Q: The target is a HEPN domain protein from Cyanobacteriota, or possibly one domain of it: MKQQEWNRYLKQAKHTLASARRDCTAEDFDWACFKAHQAGELILKGWLRSTDHFVTGHSIVNLLEQLKPEIEVPPTLQKCARELDKVYIPSRYPDAYIEGAPIDFYDQADAGASIDCVEKILEFIENLANHAR

The starting design is a 90-residue minibinder: MSEEERAHSRRLLLAPVEPMVQALIAAIDFLRDKMSEGDYEELKAEAEALLGRVREAIERAEDVEELRRKKEELEAEVVSIFARWERAHQ

How does it sit on the target?

A: The structures and outcomes here are all computed, with no lab measurement behind them. Binder helix 3 makes most of the contacts. Its Phe82 rests against target Ser59, Asp85, Tyr88 and Ile89, its Val79 lies along target Arg82, Asp85 and Lys86, and its Glu86 hydrogen-bonds to the backbone of target His58. Binder Glu75 forms a salt bridge with target Lys86. From helix 1, Pro19, Met20 and Ala27 meet target Phe105, Lys86 and Tyr93, respectively.

Q: With that design as the parent, what does A83Y in helix 3 do?

A: It is predicted to be very harmful. Binder Ala83 sits against target Val61, with a backbone hydrogen bond to target Asn62. With tyrosine there, the binder has no reliable placement, probably because the ring needs more room than this spot offers.

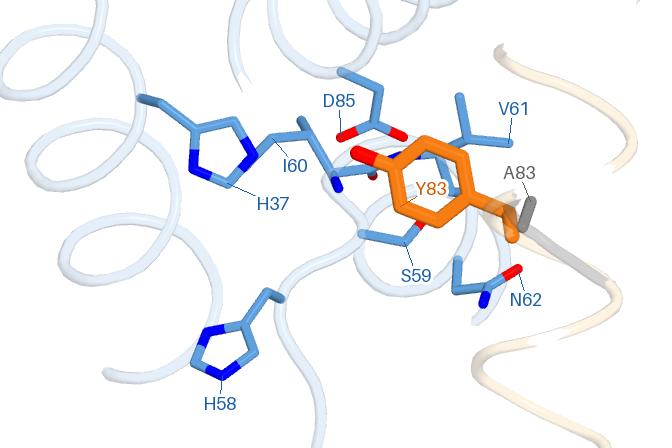
A83Y is overlaid on the parent's pose, with the old side chain in gray, the new one in orange and target residues, including Val61 and Asn62, in blue. Here and below, any dashes link polar atoms that lie close in one sampled model; the discussion ignores those that don't recur across predictions.

Q: What about A76E/A83V, both in helix 3?

A: The modelled interaction gets stronger, and this candidate becomes the parent. Binder Ala76 has no lasting contact, whereas Glu76 pairs its negative charge with target Arg82. Binder Val83 keeps alanine's contacts with target Val61 and Asn62. The salt bridge or a snugger hydrophobic fit could each contribute, and this comparison cannot separate them.

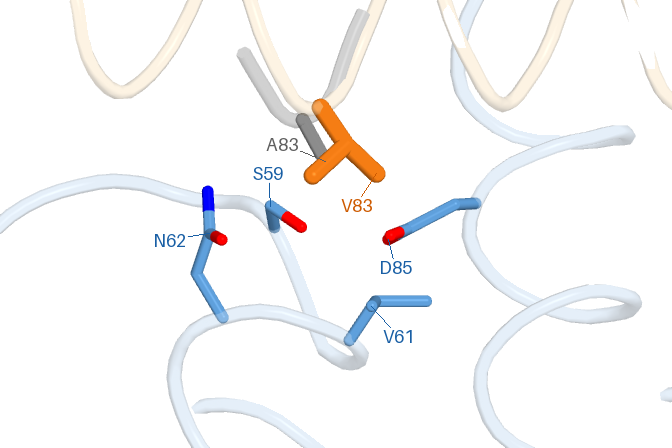
A83V is shown with target Ser59, Val61, Asn62 and Asp85.

Q: How does Q90N, at the binder's tail, fare?

A: It is predicted to be harmless, but brings no gain and is not kept. Binder Gln90 hydrogen-bonds to target Thr56, while the shorter asparagine only grazes target Thr56 and Gly57. That terminal bond seems to count for little.

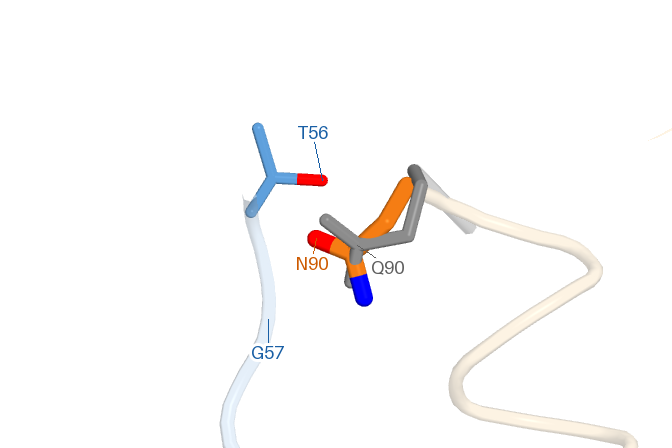
Q90N appears beside target Thr56 and Gly57.

Q: And L24G in helix 1?

A: This candidate underperforms in silico. Binder Leu24 only brushes target Ile89, and glycine makes no consistent contact, so the interface explains little. Replacing leucine with flexible glycine may loosen the helix or the binder's own core.

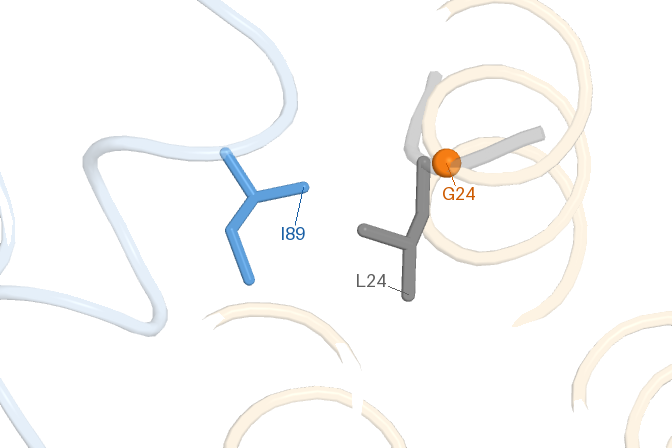
L24G is drawn with target Ile89.

Q: What happens with P19G in the same helix?

A: The calculation favors it, and it is carried forward. Binder Pro19 leans on target Phe105. Gly19 has no regular partner, but binder Pro16 now meets that ring, while binder Arg87 loses its packing against target Asn62. These exchanges do not clearly explain the gain. Removing a rigid proline may let helix 1 settle differently.

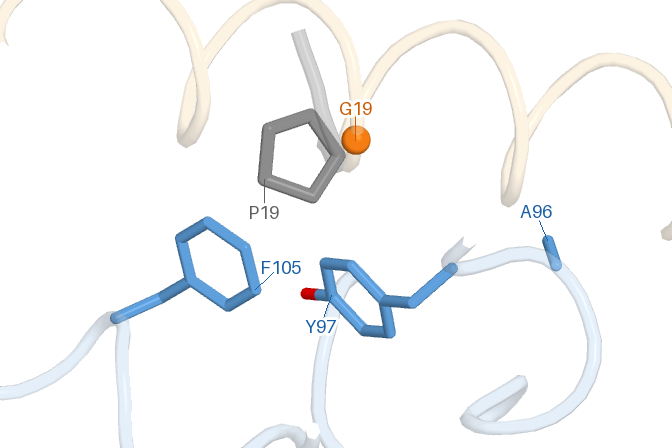
P19G is shown near target Ala96, Tyr97 and Phe105.

Q: What comes of A15F/E86T, in helices 1 and 3?

A: The modelled interaction gets much weaker, and the binder's position becomes uncertain. In the parent, Ala15 hardly reaches target Phe105, but Glu86 lies against target His58 and Ser59 and hydrogen-bonds to both backbones. A carboxylate suits backbone NH groups, and threonine is probably too short to substitute, though the added phenylalanine could also be at fault.

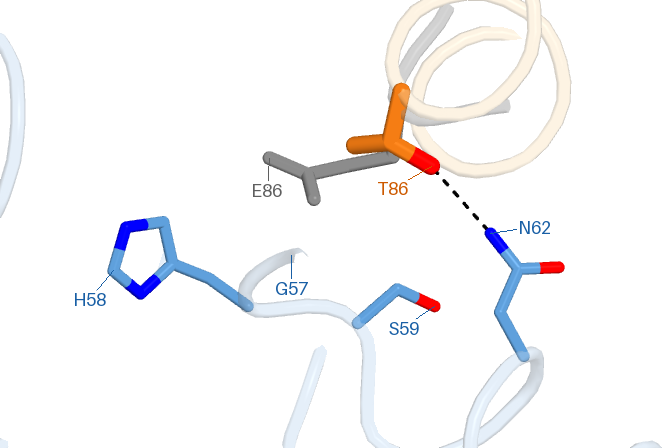
E86T appears with target Gly57, His58, Ser59 and Asn62.

Q: How about Q22E/F82Y, also in helices 1 and 3?

A: The pair is strongly disfavored by the calculation. Binder Gln22 rests on target Ile98, which Glu22 only skims. Binder Tyr82 keeps phenylalanine's contacts with target Ser59, Asp85 and Ile89 but loses target Tyr88, and binder Glu86 loses its bond to the backbone of target Ser59. The extra hydroxyl may shift a closely fitted ring, or the new charge may sit poorly beside isoleucine.

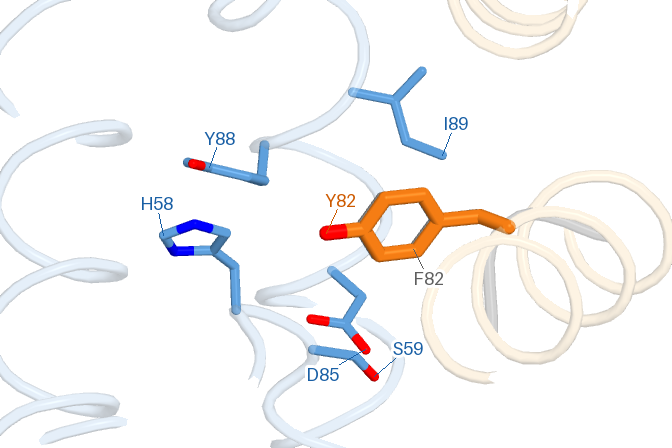
F82Y is drawn among target His58, Ser59, Asp85, Tyr88 and Ile89.

Q: What does V78Y in helix 3 do?

A: The modelled interaction stays about the same, so valine remains. Binder Val78 scarcely touches target Ile89, whereas tyrosine hydrogen-bonds to the backbone of target Tyr88. Binder Phe30 gains target Tyr93 and Pro94, binder Met20 trades target Lys86 and Pro90 for Ile89, and binder Phe82 loses that same isoleucine. Gains and losses appear to cancel.

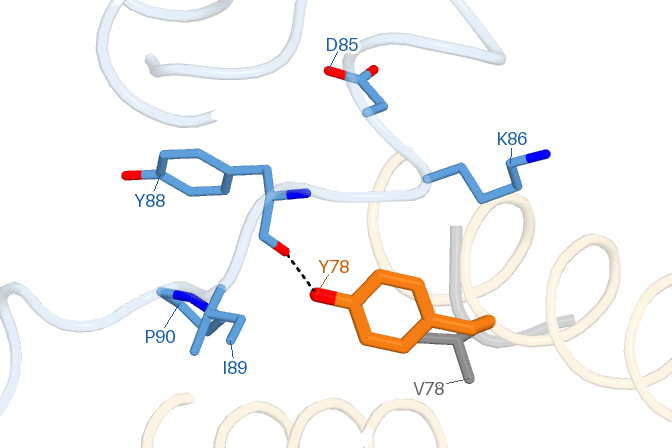
V78Y is shown with target Lys86, Tyr88, Ile89 and Pro90.

Q: And Q22E/V79R, in helices 1 and 3?

A: By the model, this candidate is far less likely to bind, and no dependable arrangement emerges. The parent's Val79 fits against target Arg82 and Lys86, whose hydrocarbon stems suit a small nonpolar neighbor. Arginine would bring bulk and positive charge between two positive residues. That is a plausible cause, but Q22E also replaces the glutamine contacting target Ile98 and may share the blame.

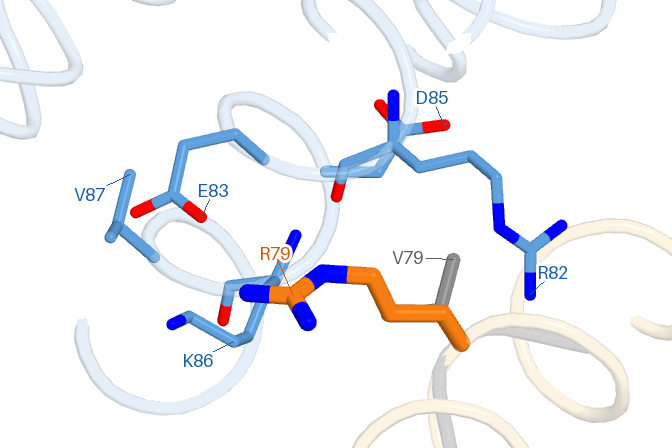
V79R is overlaid on the parent's pose beside target Arg82, Asp85 and Lys86.

Q: What is the outcome of V83L/Q90T, in helix 3 and the tail?

A: It underperforms badly in silico. Binder Leu83 still touches target Val61, but the backbone hydrogen bond to target Asn62 disappears. Binder Thr90 gives up glutamine's bonds to target Thr56 and Gly57, and a new contact between binder Ala23 and target Ile89 does not compensate. Since Q90N is tolerated and A83Y is not, excess bulk at binder position 83 is the likelier cause, though it is not isolated here.

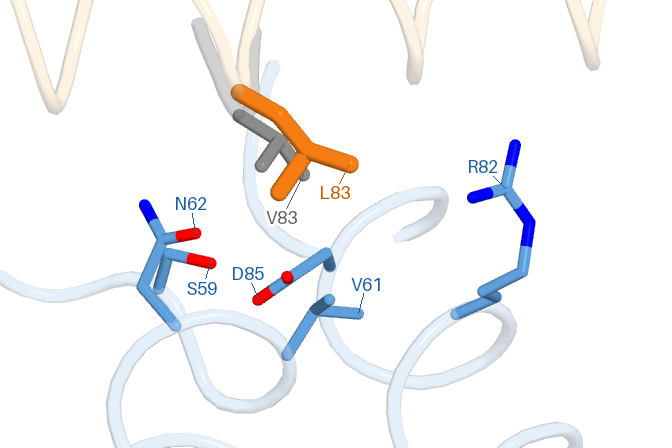
V83L appears with target Ser59, Val61, Asn62, Arg82 and Asp85.

Q: How does F82R in helix 3 fare?

A: It is predicted to be severely harmful. Binder Phe82 spans target Ser59, Asp85, Tyr88 and Ile89, and with arginine the binder finds no convincing position. Although arginine could in principle pair with the aspartate, the site seems to need a flat, nonpolar ring.

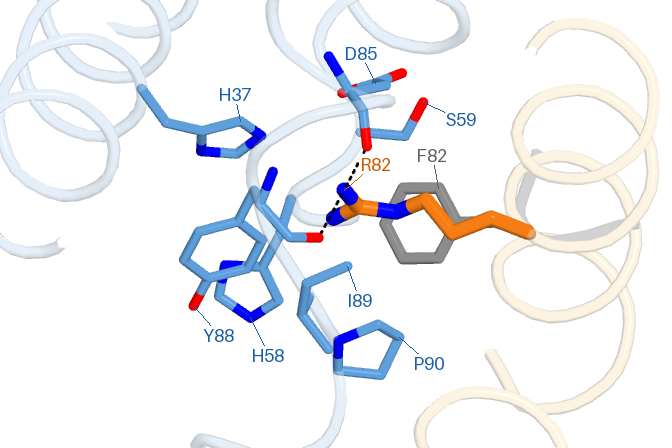
F82R is shown among target Ser59, Asp85, Tyr88 and Ile89.

Q: What about M20R in helix 1?

A: The calculation is indifferent, and the parent keeps methionine. Both side chains lie against target Lys86 and Pro90, and arginine adds a hydrogen bond to that lysine's backbone. Its long stem probably stands in for methionine, while the cost of bringing like charges together may offset the bond.

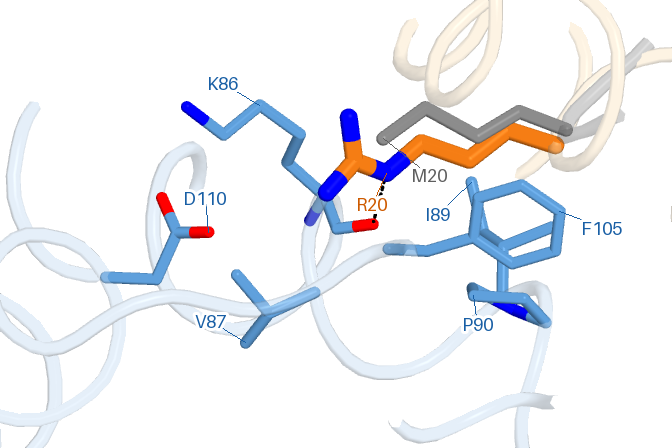
M20R is drawn near target Lys86, Pro90 and Phe105.

Q: And S80Q/E86T, both in helix 3?

A: The modelled interaction weakens sharply, leaving no trustworthy pose. Binder Ser80 has only a glancing contact with target Arg82, whereas binder Glu86 holds the backbone of target His58 and Ser59. Both candidates containing E86T lose their placement, which points toward the glutamate, although each carries another swap.

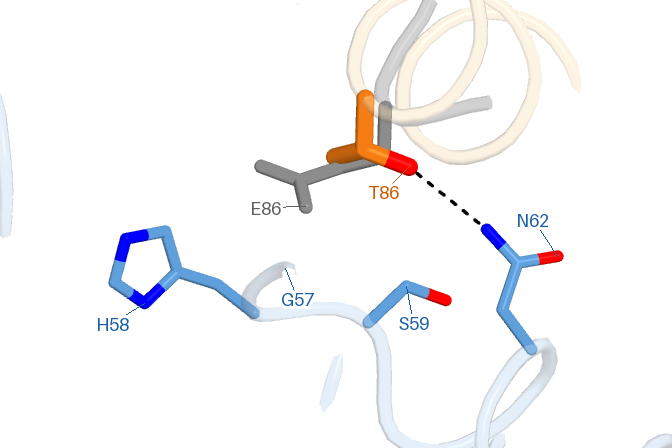
E86T is pictured beside target Gly57, His58, Ser59 and Asn62.

Q: What does R87A, near the end of helix 3, do?

A: It is predicted to be harmless, with no benefit, so it is not adopted. Binder Arg87 hydrogen-bonds to target Asn62, which alanine hardly reaches. The bond appears dispensable, perhaps because water can satisfy the same polar groups.

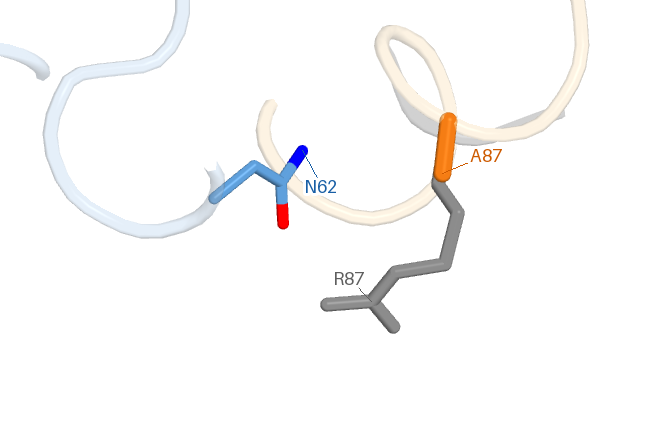
R87A is shown with target Asn62.

Q: What happens with G19Y/S80D, in helices 1 and 3?

A: This candidate outperforms the parent in silico and takes its place. Where binder Gly19 has no stable contact, tyrosine lies against target Pro90, Ile98 and Pro102, a nonpolar patch well suited to an aromatic ring. Binder Asp80 turns serine's faint contact with target Arg82 into a salt bridge. Either swap, or both, could supply the gain.

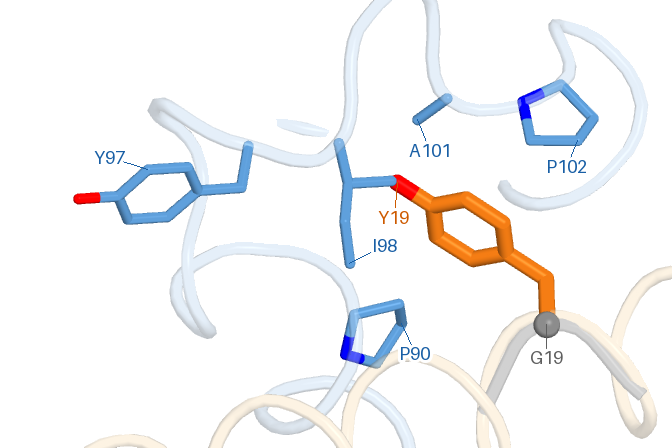
G19Y appears among target Pro90, Tyr97, Ile98, Ala101 and Pro102.

Q: How about E76A, which restores the starting residue in helix 3?

A: The modelled interaction is essentially unchanged, and glutamate stays. Binder Ala76 keeps the backbone hydrogen bond to target Arg82 but loses the salt bridge. Binder Asp80 now pairs with that arginine, so a second acid may be redundant. It is also possible that Glu76 adds little even without it.

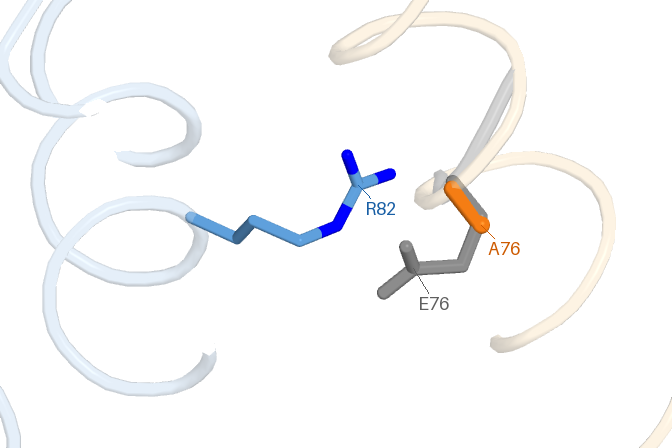
E76A is drawn beside target Arg82.

Q: And V79W/Q90N, in helix 3 and the tail?

A: The calculation disfavors it heavily and cannot place the binder with confidence. In the parent, Val79 nestles against target Arg82 and Lys86, and Gln90 bonds to the backbone of target Gly57. Q90N alone is neutral in an earlier parent, so suspicion falls on tryptophan, which is probably too large for valine's space.

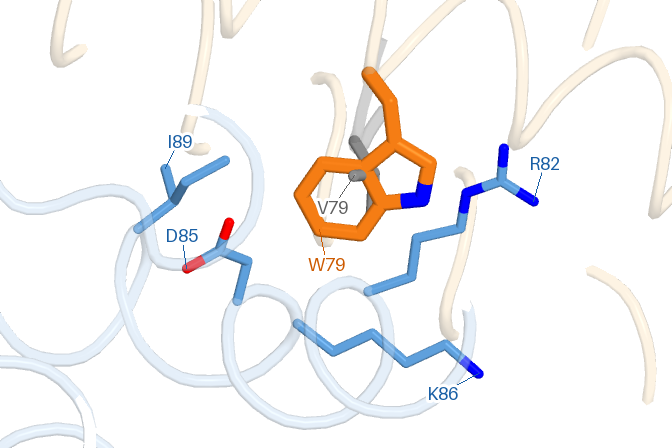
V79W is shown with target Arg82, Asp85, Lys86 and Ile89.

Q: What comes of A15G/V78Y, in helices 1 and 3?

A: It performs on a par with the parent in silico and is not kept. Binder Gly15 grazes target Phe105, where alanine has no persistent contact. Binder Tyr78 replaces valine's light touch on target Ile89 with packing against target Lys86 and a bond to the backbone of target Tyr88. Meanwhile, binder Tyr19 trades target Pro90 for Ile89, binder Met20 trades target Lys86 for Val87, binder Phe30 gains target Tyr93, and binder Phe82 loses target Ile89. As with V78Y alone, contacts seem to be redistributed without a net gain.

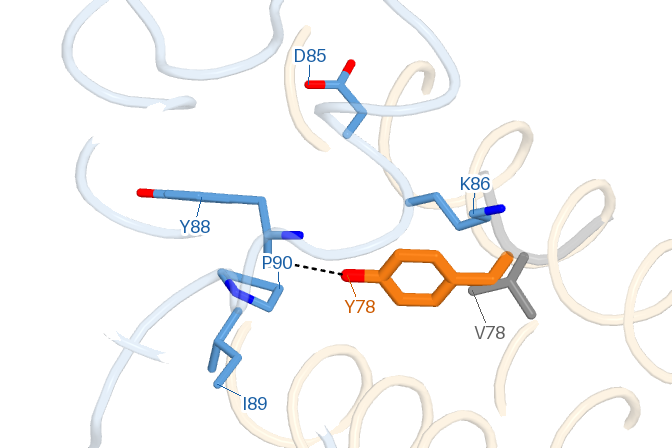
V78Y appears beside target Asp85, Lys86, Tyr88, Ile89 and Pro90.

Q: Which design comes out best overall?

A: The one carrying P19Y/A76E/S80D/A83V relative to the start, which the model rates far more likely to bind, with a confidently predicted interface: MSEEERAHSRRLLLAPVEYMVQALIAAIDFLRDKMSEGDYEELKAEAEALLGRVREAIERAEDVEELRRKKEELEEEVVDIFVRWERAHQ

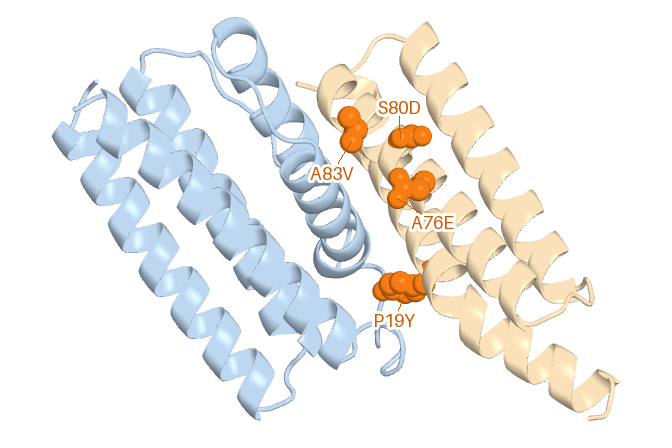
The whole final complex is shown with the target in pale blue, the binder in pale orange and the side chains that differ from the start as orange spheres.

Q: What does this target want from a binder?

A: The predictions favor a closely fitted helix 3. Binder position 82 suits phenylalanine against target Ser59, Asp85, Tyr88 and Ile89, and binder position 86 appears to need glutamate to reach the backbone of target His58 and Ser59. Small nonpolar side chains suit the tight spots: valine at binder position 79, and valine or alanine at 83.

The favored designs also offer an acid to target Arg82, from binder position 76 or 80, and the best lays binder Tyr19 on target Pro90, Ile98 and Pro102. These features arrive in paired swaps, so their separate worth is uncertain.

The calculation argues against arginine at binder position 82, tyrosine at 83 and glycine at 24. With less certainty, because the evidence comes from pairs, it also warns against bulk or positive charge at 79, tyrosine at 82, leucine at 83, threonine at 86 and glutamate at 22. Adding a hydrogen bond at binder position 20 or 78, or removing one at 87 or 90, can leave predicted binding much the same, so preserving the central fit seems to matter more than collecting extra contacts.